Interviewer: Which surface of the target does the binder cover?

Designer: A largely hydrophobic face of strands in a bacterial PPOX class probable F420-dependent enzyme, along with an aromatic loop and neighbouring helices. The structures and outcomes are all computed, with no binding measurements behind them.

Interviewer: The target sequence is: MDLDVAREFLRGSHHAVLLTRHVDGRPQMSPVTVGVDAEGCLVVSSRETAVKTRNARRDPQVSVCAFTDAFFGDWVQVDGTAEIISLPEAMDHLVSYYRDISGEHPDWDDYRAAMVRDRRVIIRITPHRAGPDVHG

The starting 77-residue minibinder is: GESIFDEFEGSADPANIARVVMKVFMAYLKENGMDPNDPDVPDADEEEFLAFAKKVYEKSDDPEFKKYLASYLEEME

Predicted complex (target, then binder):
Amino acid sequence: MDLDVAREFLRGSHHAVLLTRHVDGRPQMSPVTVGVDAEGCLVVSSRETAVKTRNARRDPQVSVCAFTDAFFGDWVQVDGTAEIISLPEAMDHLVSYYRDISGEHPDWDDYRAAMVRDRRVIIRITPHRAGPDVHG
Amino acid sequence: GESIFDEFEGSADPANIARVVMKVFMAYLKENGMDPNDPDVPDADEEEFLAFAKKVYEKSDDPEFKKYLASYLEEME
């Protein structure tokens, strides 16, 4: 699948599973909300201490499977390389992520305070392959 | 470039495992009064989510759903 086709799907379908690897190599699945940033990278909001954050920081080879709201509907799979962006640098990414998916937040000062309190990060994924190509 | 999804080739359907996990997560959000359309909601505590998923597994009567959910829970041990 062309990466631009996968990115267009992801601009309309945000419910996804992120796959990372544990230290022993076993896969870990996390439900996530995925966005596409202005550079065409996938973006996921997470906590600094989350298992998916620690796994992706250690082993940046990750995969995303995103779905339409229909249970057996269309889906895309994207393989990519993760970068963890921490505060304070993450704040502009977190604001853009929220705005792109949900629109204007009713109180941006409260949102920014929550991001700091919760130690939120951005998992930014540079895509290099997309499907539905089950075997890569 | 190998996909992490290739690690599930020995299982029945990696996409169905992911769909079942997503369905359990939607039920988790509903039980906690959370809006699934809020992009900051999905970062549930992993231990809480796993405990919830085990309860869903125990209560379910659907053998195919239980099969896929069991595959997820086994991988998370």

Is binding better or worse with A12E?

Designer: Better, most likely, so it becomes the current lead. Neither alanine nor glutamate holds a steady target contact from this binder loop. Elsewhere, binder Tyr68 gains packing on target Phe71, while binder Arg19 loses a hydrogen bond to that residue's backbone. Any benefit seems indirect.

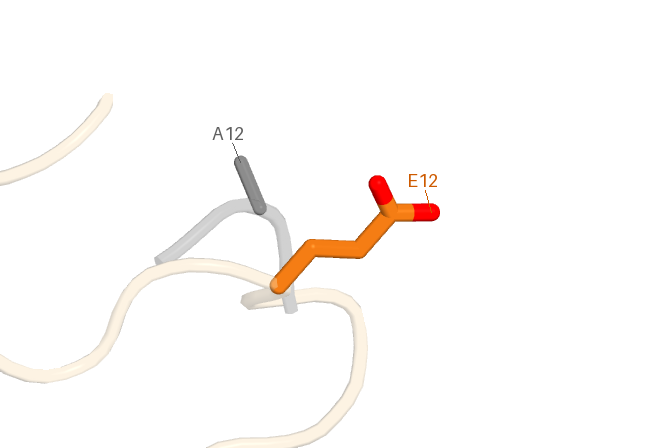
A12E, with no target residue near enough to draw; close-ups show old side chains in gray, new ones in orange and target residues in blue. Here and below, any dashes link polar atoms that lie close in one sampled model; only those that persist from model to model count as bonds in the text.

Interviewer: Does the trial of P42R, E46Q and E64S gain or lose affinity?

Designer: It loses a great deal of predicted affinity. In the current lead, loop residue Pro42 rests on target Arg47, Glu46 in helix 2 hydrogen-bonds to target His22, and Glu64 in helix 3 grazes target Phe71 and Phe72. The variant cannot be placed reliably. Arginine near Arg47 might be repelled, but no mutation is isolated.

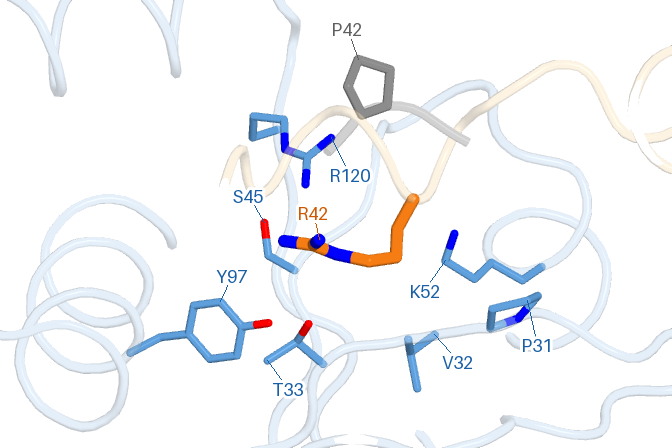
P42R laid onto the earlier pose, near target Pro31, Thr33, Lys52 and Arg120.

Interviewer: Which way does binding go with V21I, D40E and Y72K?

Designer: Sharply downward in the prediction, with no trustworthy pose. Val21 in helix 1 and Tyr72 in helix 3 both cover target Met29, and Val21 also meets Pro31. The binder's loop residue Asp40 hydrogen-bonds to target Ser45 and Tyr111 and pairs with Arg120. Longer glutamate could overshoot those partners, or lysine could suit the greasy methionine poorly.

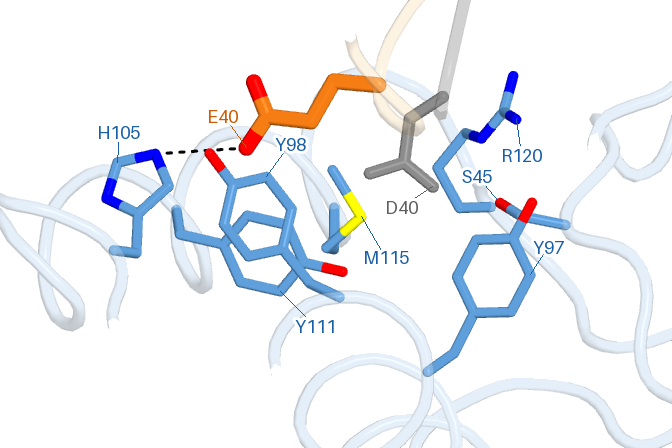
D40E among target Ser45, Tyr111, Met115 and Arg120.

Interviewer: In what direction, if any, would R19Y, P39L and D43Y move binding?

Designer: Far downward, as modelled, again without a dependable pose. Arg19 in helix 1 lies against target Phe67 and Phe71 and hydrogen-bonds to the backbone of Thr68, Ala70, Gly73 and Asp74, a network tyrosine could hardly reproduce. In the binder's central loop, Pro39 nestles against target Thr33, Tyr97 and Tyr98, and Asp43 pairs with target Lys52. Any of these replacements could matter.

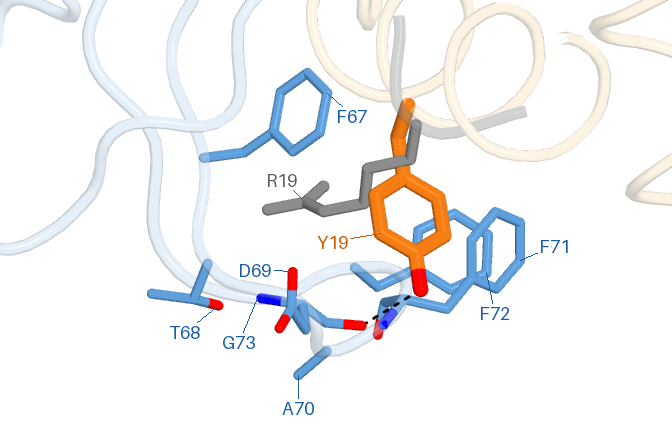
R19Y beside the target stretch from Phe67 to Gly73.

Interviewer: Does the variant with L29A, N32H and E64A outperform the current lead?

Designer: Yes, it is predicted to, and all three carry forward. Positions 29 and 32 in helix 1 have no steady target contact before or after. Ala64 gives up glutamate's faint touch on target Phe71 and Phe72, and binder Phe5 leaves target Val64. Removing a charge beside aromatic rings might help, but the contacts offer no clear explanation.

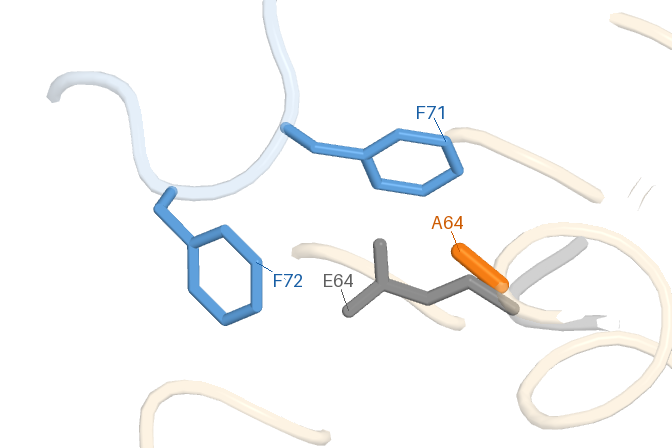
E64A near target Phe71 and Phe72.

Interviewer: Is binding better or worse with F65T?

Designer: Most likely neither, so the current lead stays. Either side chain only brushes target Phe71 from helix 3. Binder Ala64 gains packing on Phe71, while binder Asp40 loses it on target Met115. The ring at 65 appears to add little.

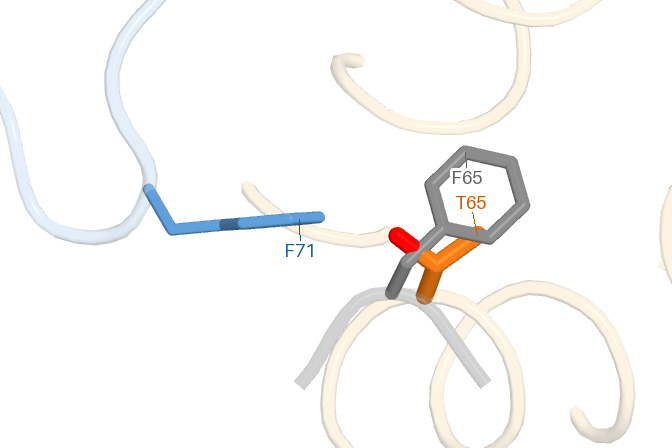
F65T next to target Phe71.

Interviewer: Do F5Y, E9P and M26N gain or lose affinity?

Designer: They lose predicted affinity. In the binder's opening loop, Tyr5 sits on target Gln77 as phenylalanine did, but Pro9 gives up glutamate's salt bridge with target Arg129. Asn26 in helix 1 loses methionine's light touch on target His15, and binder Asn16 comes off target Phe72. These losses may add up.

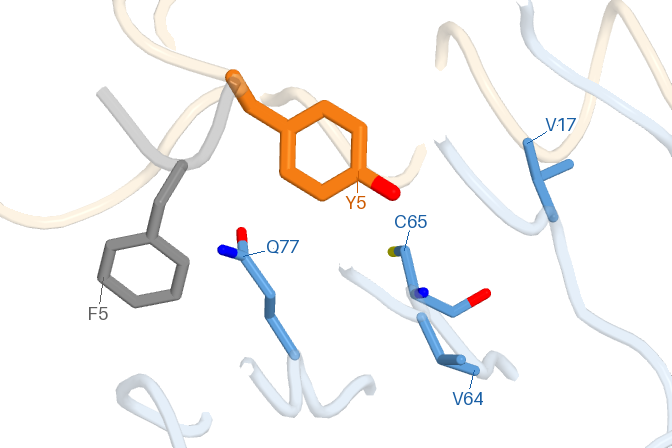
F5Y, with the old binder laid onto the new pose, near target Val17, Val64, Cys65 and Gln77.

Interviewer: Which way does binding go with E9D, A18L and P39Y?

Designer: Downward, by the prediction. The shorter Asp9 loses target Arg129, while Leu18 in helix 1 keeps alanine's contacts with target Val17, Cys65 and Phe67. Tyr39 only skims target Thr33 and Arg120, abandoning proline's place against Tyr97, Tyr98 and Ile101. The binder shifts, and its Asp40 trades hydrogen bonds to target Ser45 and Tyr111 for a salt bridge with Lys52. Compact proline plausibly seats this loop, though it is not changed alone.

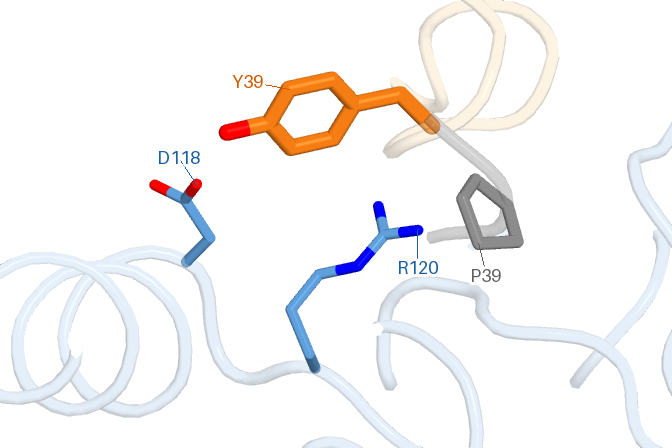
P39Y near target Asp118 and Arg120.

Interviewer: Where would E2Y, F25Y and E75Q move binding?

Designer: Downward, as computed. Near the binder's tip, Tyr2 just reaches target Ser63, where glutamate had no steady partner. Tyr25 in helix 1 retains packing on target Pro31, and position 75 in helix 3 still grazes target Pro27. Binder Asn16 loses target Phe72, and binder Glu46 its hydrogen bond to target His22. The mutated residues' own contacts don't explain the decline.

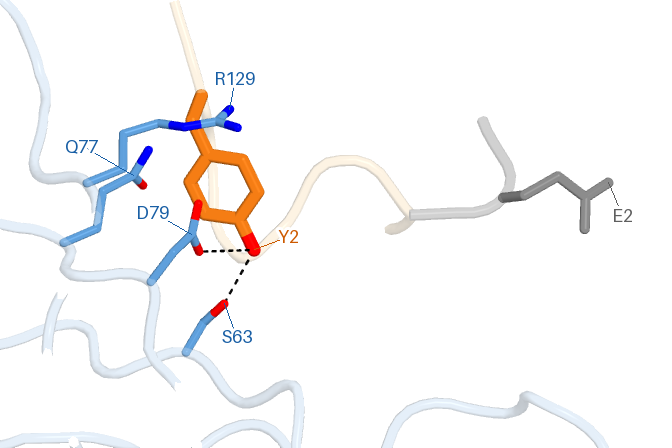
E2Y near target Ser63, Gln77, Asp79 and Arg129.

Interviewer: Does the variant with F8K and F25L outperform the current lead?

Designer: No, it is expected to underperform. Phe8 in the opening loop lies on target Cys65 and Gln77, whereas lysine finds no lasting contact. Leu25 still meets target Pro31. Swapping a broad hydrophobic ring for a flexible, charged chain is the likelier cost, although Leu25 may contribute.

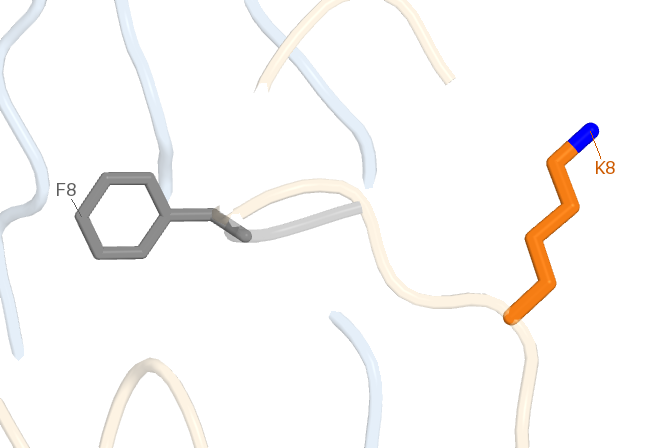
F8K, with no target residue near enough to draw.

Interviewer: Is binding better or worse with F5D, E12S and M26V?

Designer: Worse, most likely. Asp5 leaves phenylalanine's place on target Gln77 and only grazes Pro132. Ser12 settles against target Phe72, which glutamate merely brushed, while Val26 loses target His15. The pose moves, and despite some new packing elsewhere, binder Asp40 loses its salt bridge with target Arg120. A small acid is probably a poor substitute for a ring on these strands.

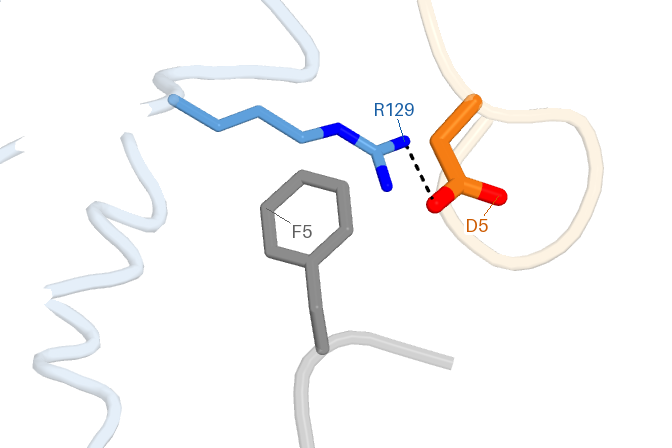
F5D near target Arg129.

Interviewer: Does D43W gain or lose affinity?

Designer: It loses predicted affinity. Tryptophan lies on target Pro31 but forfeits aspartate's salt bridge with Lys52. Binder Ile17, Met22 and Asn37 gain contacts with target Met29, Ala16 and His15 respectively, while binder Asn16 loses target Phe72. Extra packing apparently fails to make up for the lost interactions.

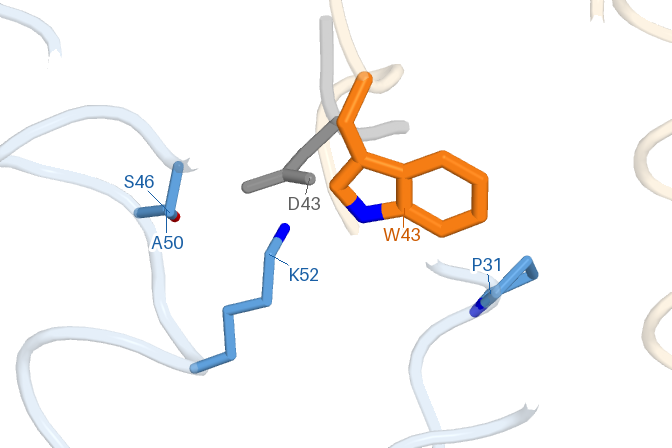
D43W among target Pro31, Ser46, Ala50 and Lys52.

Interviewer: Which way does binding go with S11T and V21I?

Designer: Upward in the prediction, making this the current lead. Thr11 in the opening loop drops serine's faint contact with target Trp75. Ile21 extends valine's packing on target Pro31 to Val17 and Met29, and binder Ile4 gains target Gln77. The extra carbon plausibly fills the hydrophobic patch better. That suggests D40E or Y72K caused the earlier collapse involving V21I, though the backgrounds differ.

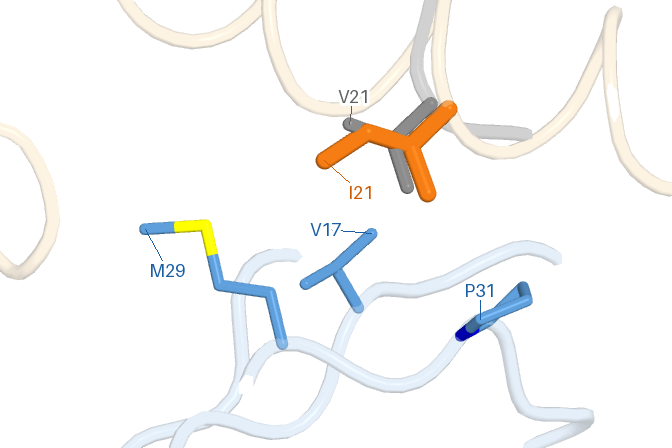
V21I against target Val17, Met29 and Pro31.

Interviewer: Where would M26F and D43T move binding?

Designer: Steeply downward, as modelled. Phe26 keeps methionine's contact with target His15, but Thr43 only brushes target Lys52, without the salt bridge. Despite gains elsewhere, binder Asp13, Asn16 and Arg19 lose contacts with the target's aromatic loop. Either the neutral residue at 43 or the bulkier ring at 26 could be responsible.

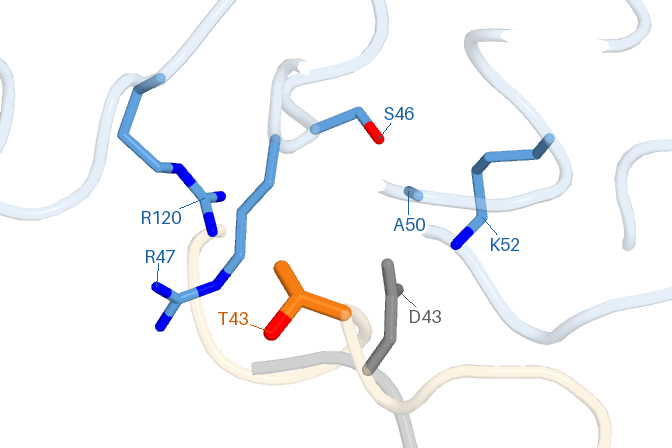
D43T near target Ser46, Arg47, Lys52 and Arg120.

Interviewer: Does the variant with F8H, A15F and D40G outperform the current lead?

Designer: No, it is predicted to underperform badly. His8 loses the hold phenylalanine now has on target Met29, while Phe15 in helix 1 stays on target Trp75. Gly40, lacking a side chain, surrenders the hydrogen bonds to target Ser45 and Tyr111 and the packing on Met115. The binder shifts, and its Ile4 and Glu7 lose contacts too. Probably both loops are loosened.

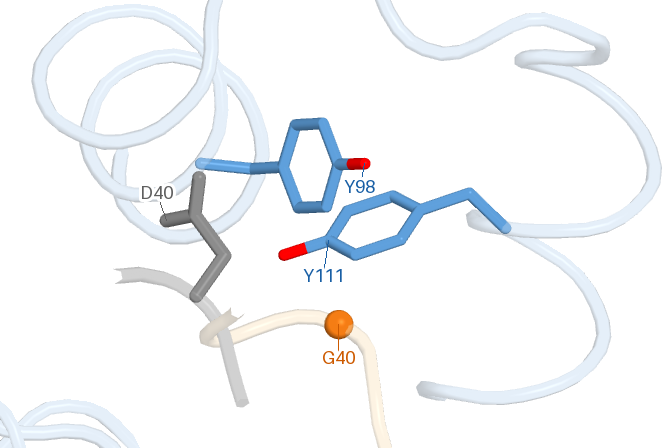
D40G near target Tyr98 and Tyr111.

Interviewer: Is binding better or worse with F8Y, F25H and D43R?

Designer: Better, most likely, and all three are kept. Tyr8 stays on target Met29, and His25 on target Pro31. Arg43 gives up target Lys52 but hydrogen-bonds to Thr33 and the backbone of Pro31, despite the like charge of target Arg120 nearby. Binder Asp13 gains a hydrogen bond to target Trp75 and binder Phe49 packs on Pro31, while binder Glu7 loses target Arg21. Arginine's reach may supply a replacement polar anchor, but the credit cannot be divided.

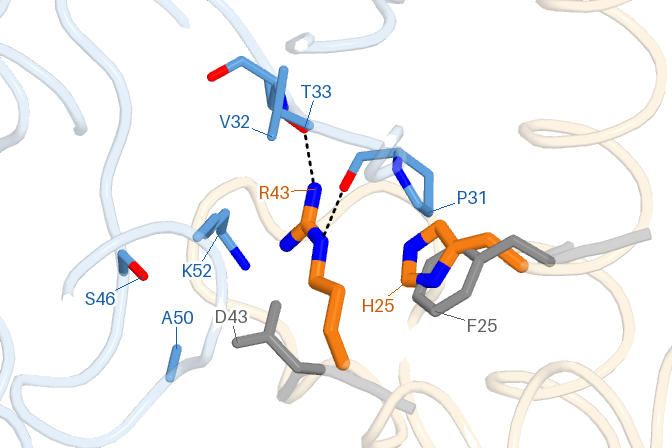
D43R and F25H near target Pro31, Thr33 and Lys52.

Interviewer: Which design is best overall?

Designer: That one, carrying F8Y, S11T, A12E, V21I, F25H, L29A, N32H, D43R and E64A. It is predicted to bind far better than the start, with a confidently modelled interface.

Its sequence is: GESIFDEYEGTEDPANIARVIMKVHMAYAKEHGMDPNDPDVPRADEEEFLAFAKKVYEKSDDPAFKKYLASYLEEME

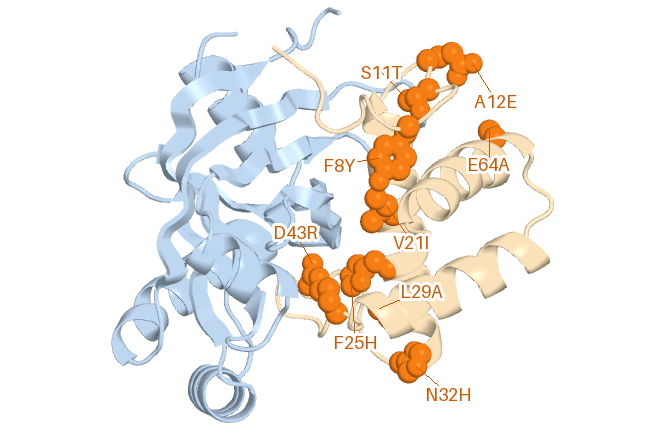
The final complex, with the target pale blue, the binder pale orange and side chains that differ from the start as orange spheres.

Interviewer: What does this target want from a binder?

Designer: The predictions favor hydrophobic cover over target Val17, Met29 and Pro31, with isoleucine at binder position 21, phenylalanine at 5, and phenylalanine or tyrosine at 8. The best designs keep Arg19 bonding to the backbone of the target's aromatic loop, compact Pro39 against target Tyr97 and Tyr98, and Asp40 reaching target Ser45 and Tyr111. Position 43 seems to need a firm polar partner, through aspartate or arginine.

They disfavor charges in place of the rings at 5 and 8, replacements for Arg19, Pro39 or Asp40, and tryptophan at 43. Most of those preferences are inferred from mutations made together, so they are less certain than the single change to tryptophan.